# Fitting a minibinder to a phosphopantetheine binding protein

How can a small helical protein cover exposed greasy side chains while accommodating the polar groups beside them? That is the problem posed by this site on a phosphopantetheine binding protein from Breoghania, where leucine, valine, proline and phenylalanine lie among serines and an arginine. All structures and binding outcomes here are computed predictions, not measurements.

Target sequence: MTFIVDNWVSADLFFKDQAPENARLEDTAITTQETVIRVLEDVVGTKNLNADSRFLDIGGNSLNLVEVLKQLRAKTGAAPSPRIFFDKQASSVAAISAAIDAQLHTSELAETAG

Starting binder, 72 residues: MKEIDRKFDKLLDYIKGLEDDKDFRFMIRLTMDYLKNLGKEVAGDKKLRREYMRIARRVHRRIAEIIREHNN

The predicted pose of the binder on its target:
Amino acid sequence: MTFIVDNWVSADLFFKDQAPENARLEDTAITTQETVIRVLEDVVGTKNLNADSRFLDIGGNSLNLVEVLKQLRAKTGAAPSPRIFFDKQASSVAAISAAIDAQLHTSELAETAG
Amino acid sequence: MKEIDRKFDKLLDYIKGLEDDKDFRFMIRLTMDYLKNLGKEVAGDKKLRREYMRIARRVHRRIAEIIREHNN
């Protein structure tokens, strides 16, 4: 297996896990936004994200998006459209969080209507 | 490259399950673009180029199958 420090794919996959960050002060009653930050930091392998961080800017791509969506669904119950992750204005942590919250409200209505 | 192959499999499985046509088309395009960029990045490494060609053939075949199923 070719090791990867200096090639296109392995840099994205590997370097993002090198440095831990301020994740140690997590409260069990976290917001959707904090959940999105945790998922992105874990899957994309980055740190120091905030509400204005955008998926593509932090190293997001089509390959790691699938795991992001799976973890968001597992942790929040919803996953937004994959298209917003590649939208320059709608791909921030804040926007992703709002899309999740909107889906959760729709799911509540469907559950009640069912 | 094994990890990349696995990630493509997960991506294609996700795409296969998409019911929204806009999301489906978008993700197919993104996958093809990523594969194209991957080919550019490995052009200078014979081992990576060979593995890329194997992955690309597999992904392209799977995408054609997924598109056929989606349109049916």
């Amino acid at each position: 297996m070719t090791f990867i420090v200096d090639n296109w794919v392995s840099a994205d996959l590997f370097f993002k896990d090198q440095a831990p960050e301020n994740a140690r002060l997590e409260d069990t009653a976290i917001t959707t936004q904090e959940t999105v930050i945790r998922v992105l930091e874990d899957v994309v392998g980055t740190k120091n994200l905030n509400a204005d961080s955008r998926f593509l800017d932090i190293g997001g791509n089509s390959l790691n998006l699938v795991e992001v969506l799976k973890q968001l669904r597992a942790k929040t119950g919803a996953a937004p459209s994959p298209r917003i992750f590649f939208d320059k204005q709608a791909s921030s942590v804040a926007a992703i969080s709002a899309a999740i919250d909107a889906q959760l409200h729709t799911s509540e209505l469907a559950e009640t209507a069912g | 490259m094994k990890e990349i192959d696995r990630k493509f499999d997960k991506l294609l499985d996700y795409i296969k399950g998409l019911e929204d046509d806009k999301d489906f088309r978008f993700m197919i395009r993104l996958t093809m673009d990523y594969l194209k960029n991957l080919g550019k990045e490995v052009a200078g490494d014979k081992k990576l180029r060979r593995e890329y060609m194997r992955i690309a053939r597999r992904v392209h075949r799977r995408i054609a199958e997924i598109i056929r199923e989606h349109n049916n």

The starting binder faces the site with its first two helices. Each mutant is made from, and compared with, the best design so far, called the incumbent.

## Mutant 1

What does K22R/E41A, in helix 2, do? The score is about level, so the starting design stays. Binder K22 lies against target R83, and arginine keeps a positive charge close to that like charge. Position 41 has no lasting contact before or after.

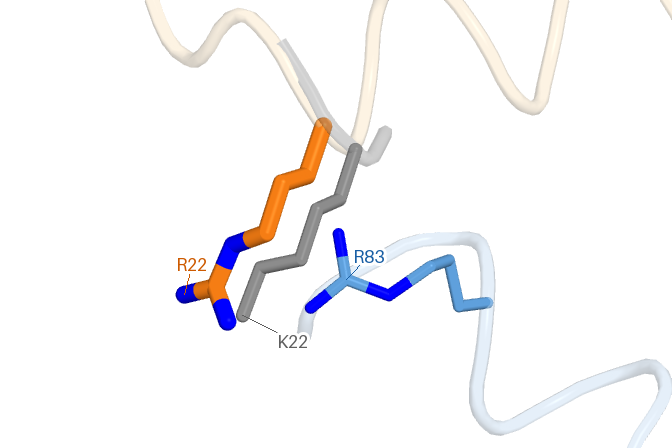
K22R is shown beside target R83, with the old side chain gray, the new one orange and target residues blue. The close-ups each come from a single predicted structure, whose polar contacts are dashed; a bond that most other predictions lack is treated as absent in the text.

## Mutant 2

How does L30M, in helix 2, fare? It is far superior by the score and becomes the incumbent. Leucine rests against target S62 and F86. Methionine keeps the F86 contact and adds a backbone hydrogen bond with S62, while binder M27 also reaches F86. The flexible, unbranched side chain may fit this space more easily.

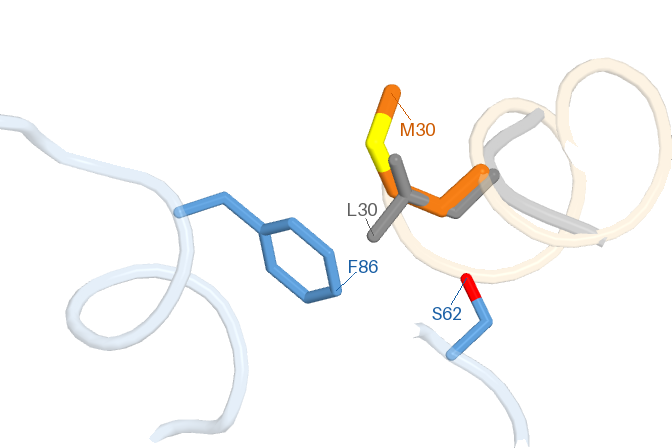
L30M is shown with target S62 and F86.

## Mutant 3

What follows from M30I/T31R? This mutant is far inferior by the score and is dropped. Isoleucine still meets target F86, but the S62 hydrogen bond and binder M27's contact with F86 disappear. Threonine 31 grazes S62, whereas arginine finds no regular partner. Branching near the backbone may suit position 30 poorly, though either change could be responsible.

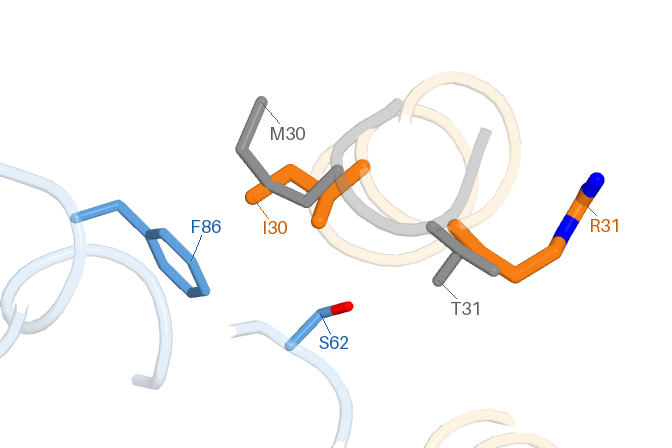
M30I/T31R is shown with target S62 and F86.

## Mutant 4

What is the effect of Y14K, in helix 1? By the score it is far inferior, and tyrosine stays. The ring covers target V66, L69 and P82; with lysine, the binder cannot be placed reliably. A slender, charged side chain is probably a poor cover for that nonpolar patch.

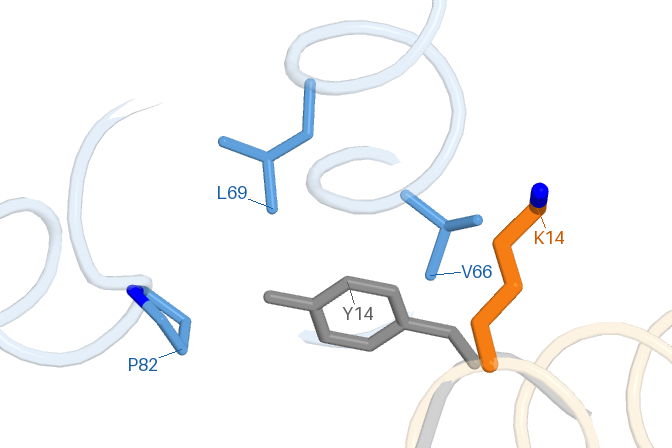
Y14K, laid onto the earlier design's pose, is shown with target V66, L69 and P82.

## Mutant 5

How does K7R/M27S compare? It proves far inferior by the score and is discarded. In the incumbent, K7 touches target L63, and M27 spans target L65, P82 and F86. The mutant has no trustworthy binding arrangement. Replacing that long hydrophobic side chain with small, polar serine is a plausible cause, but the two changes are not tested separately.

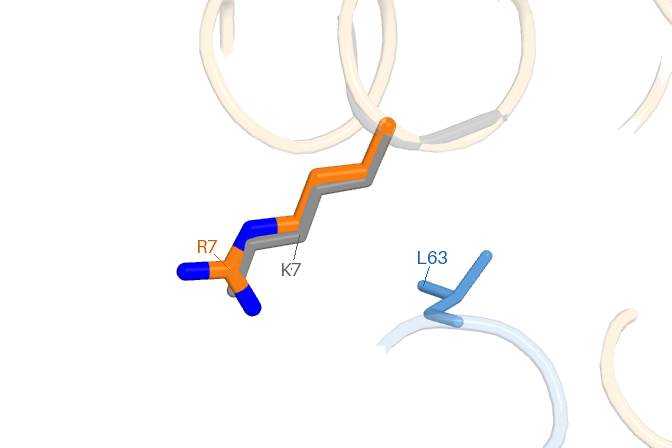
K7R, laid onto the earlier design's pose, is shown with target L63.

## Mutant 6

What happens with F8Y/D20G? The pair is inferior by the score, leaving the incumbent in place. Either ring at position 8 meets target L63, and loop position 20 has no persistent contact. Binder K22 gains a backbone hydrogen bond with target R83, while M30 loses its bond with S62. The added hydroxyl or a looser loop could be the cost.

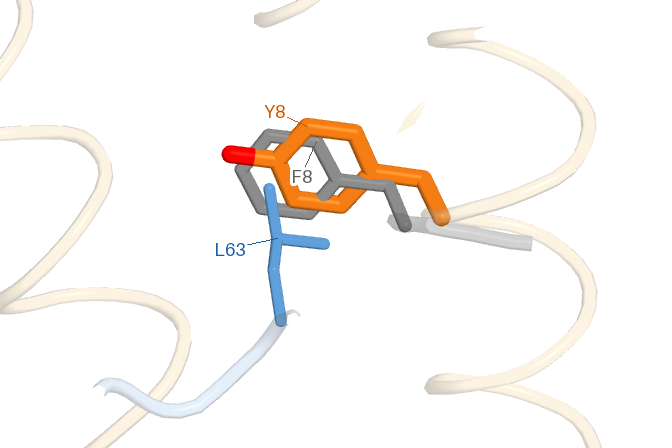
F8Y is shown with target L63, the old binder laid onto the new pose.

## Mutant 7

What does D20Y do at that loop position? The score rates it inferior, so aspartate remains. Neither residue holds a consistent contact, which leaves the result unexplained. Both replacements at position 20 remove a negative charge, however, and that charge may be useful near target R83.

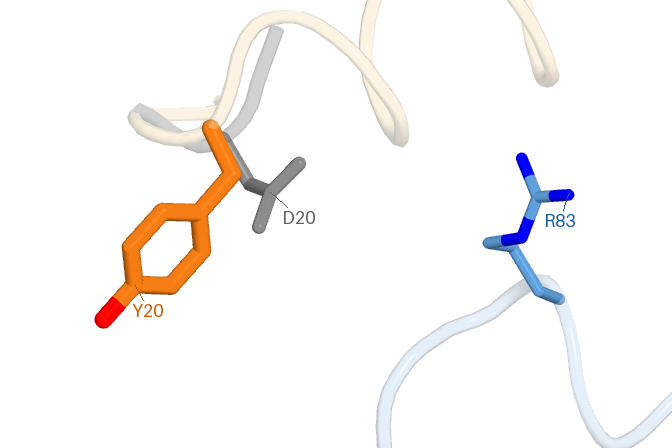
D20Y is shown with target R83.

## Mutant 8

How does F8M, in helix 1, perform? It roughly ties by the score, and F8 is retained. Methionine lies against target L63 just as phenylalanine does, suggesting that this contact can use a sizeable hydrophobic side chain without needing a ring.

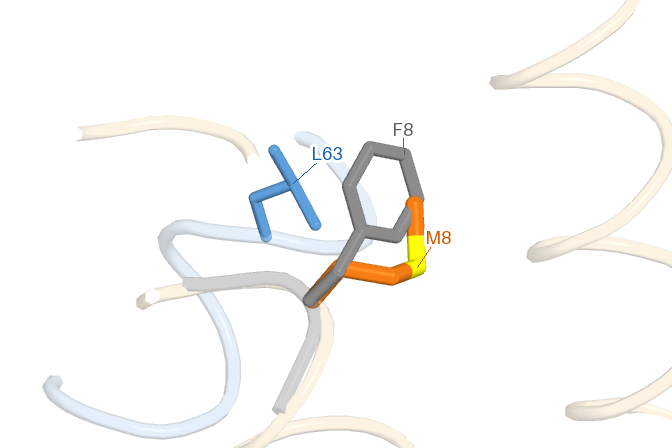
F8M is shown with target L63.

## Mutant 9

What comes of K7L/Y34Q, one change in each contacting helix? The mutant is superior by the score, and both changes carry forward. Leucine keeps lysine's contact with target L63, without the charge. Glutamine keeps tyrosine's contacts with target N61 and L63 and adds a hydrogen bond to S62. Both look chemically well matched, though neither can be credited alone.

Binder L11 loses L63 and M30 loses its S62 bond, so that bond is apparently dispensable here.

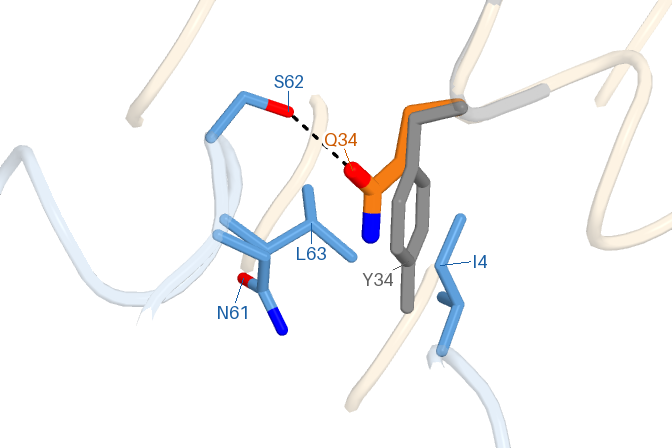
Y34Q is shown with target I4, N61, S62 and L63, the old binder laid onto the new pose.

## Mutant 10

Where does I4S/Y14W, in helix 1, stand? It is far inferior by the score and is set aside. Binder I4 rests against target W8, which serine only brushes. Tryptophan still covers target V66, L69 and P82, but the binder moves. Its L7 and Q34 leave target L63, while F8 meets W8, L11 meets L63 and M27 meets S62. The larger ring, the lost isoleucine or both may unsettle the fit.

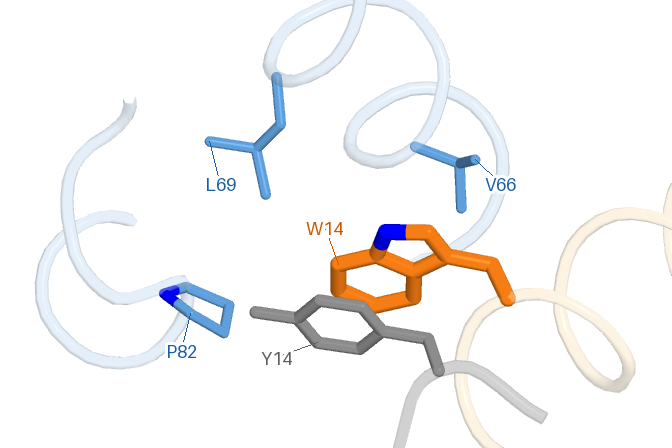
Y14W is shown with target V66, L69 and P82.

## Mutant 11

What does the charge reversal K22E bring? The score is essentially unchanged, and lysine stays. Here K22 only skims target R83, whereas glutamate forms a salt bridge with it. Since arginine also made little difference in mutant 1, this position may be too exposed to water for its charge to matter much.

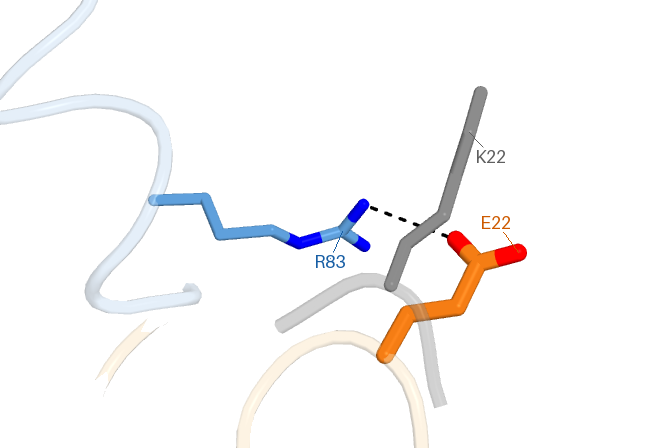
K22E is shown with target R83.

## Mutant 12

How does M1A, at the binder's N terminus, turn out? Alanine is inferior by the score and is not kept. Methionine has a glancing contact with target W8, which alanine lacks. So faint a contact does not clearly explain the result.

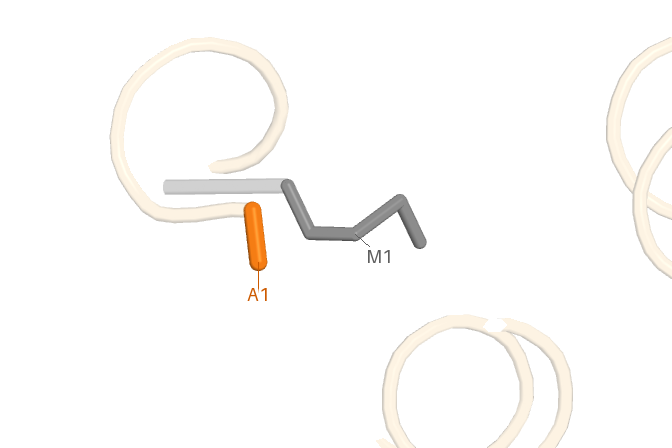
M1A is shown with the old binder laid onto the new pose and no target residue close enough to draw.

## Mutant 13

What about L7F/F8V? The score finds it far inferior, and the incumbent stands. Both original residues lie against target L63. Now F7 hardly reaches it, and V8 meets target W8 instead. In the repositioned binder, Q34 gains a hydrogen bond to the S62 backbone but loses L63, and M27 loses F86. Shape seems to matter around L63, since both new residues are also hydrophobic.

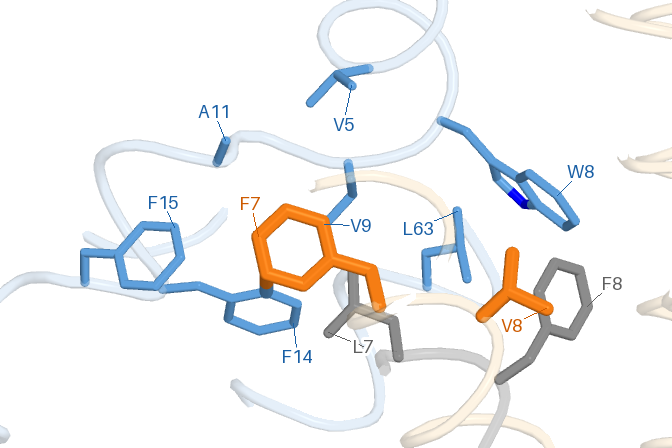
L7F/F8V is shown with target residues including W8, F14 and L63.

## Mutant 14

What does A64P do in helix 3? It is superior by the score and takes over as incumbent. Neither residue maintains contact with the target, and binder M27 loses its contact with target F86, so the interface does not explain the gain. Proline usually disrupts helices, making this no general recipe.

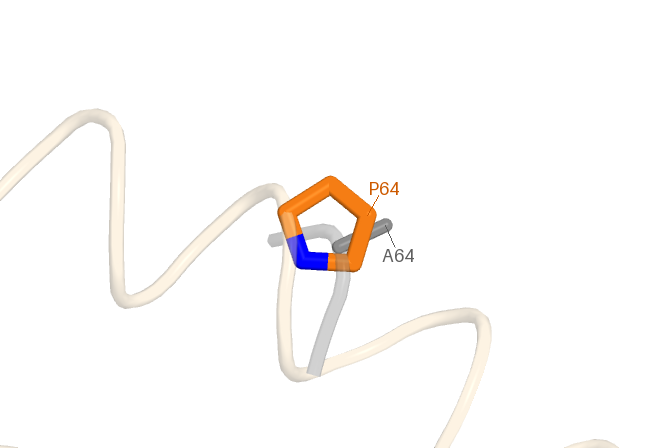
A64P is shown with no target residue close enough to draw.

## Mutant 15

How does L11Y/Q34G measure up? Far inferior by the score, it is rejected. Leucine 11 touches target S62 and V66; tyrosine keeps both, adds L63 and W8, and hydrogen-bonds to W8. Glycine gives up glutamine's S62 bond and L63 contact, merely grazing W8.

The binder resettles, with I4 meeting target F14 and F8 meeting target W8 and F14, while L7 leaves L63 and M27 leaves L65. The new contacts may be poor substitutes for the old, and glycine may weaken helix 2.

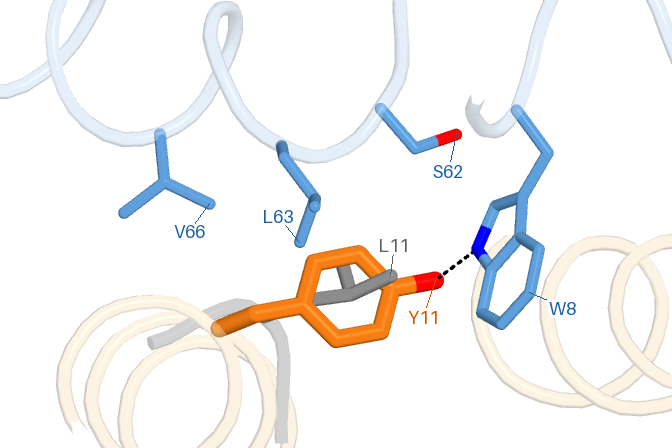
L11Y is shown with target W8, S62, L63 and V66, the old binder laid onto the new pose.

## Mutant 16

What is the result of E65R, in helix 3? The score hardly moves, so glutamate remains. Neither side chain engages the target consistently, which probably explains why reversing the charge matters little.

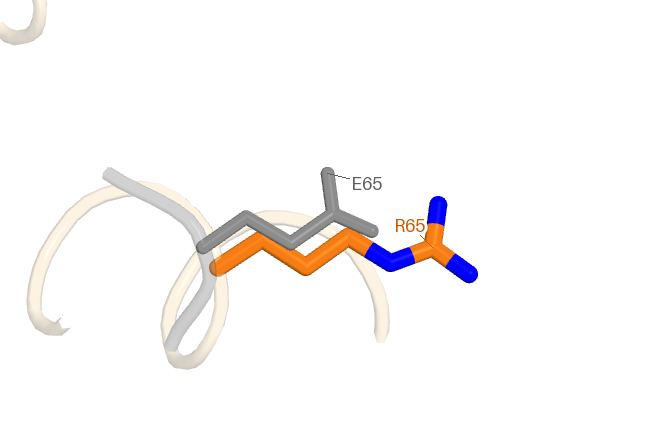
E65R is shown with no target residue close enough to draw.

## What this target wants

The best design overall carries K7L/L30M/Y34Q/A64P. It is far superior to the start by the score, and its interface is predicted with confidence.

Final binder: MKEIDRLFDKLLDYIKGLEDDKDFRFMIRMTMDQLKNLGKEVAGDKKLRREYMRIARRVHRRIPEIIREHNN

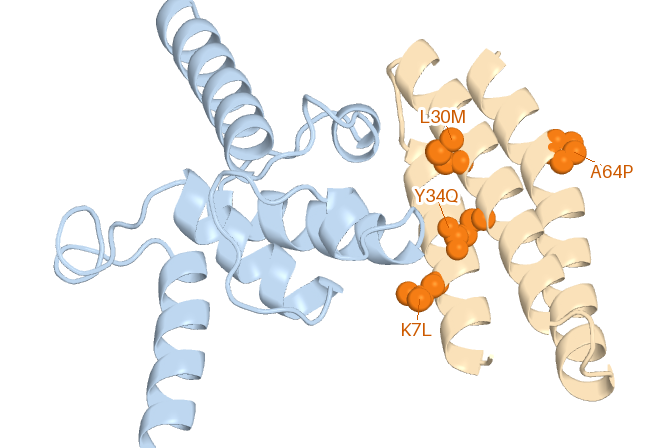
The final complex is shown with the target pale blue, the binder pale orange and side chains that differ from the start as orange spheres.

The predictions favor hydrophobic cover from both contacting helices. In helix 1, binder L7 and F8 meet target L63, with methionine tolerated at position 8. Binder L11 meets target S62 and V66, and Y14 covers V66, L69 and P82. In helix 2, binder F26 lies against target R83 and F86, M27 against L65 and P82, and M30 against F86. Flexible methionine at position 30 gives the largest gain from a single change.

Polar residues complete the modelled interface. Binder Q34 hydrogen-bonds to target S62 and touches L63. Binder D23 hydrogen-bonds to S81, and both it and D20 form salt bridges with R83 in the final model. Charge at position 22 matters little.

The predictions argue against lysine at position 14, replacing D20 and trimming M1. They also disfavor the paired changes that shrink M27, strip Q34 or add bulk to helix 1 while moving the binder, although individual blame there is uncertain. Preserving the fit across target L63, V66, P82 and F86 looks more valuable than collecting new contacts toward target W8.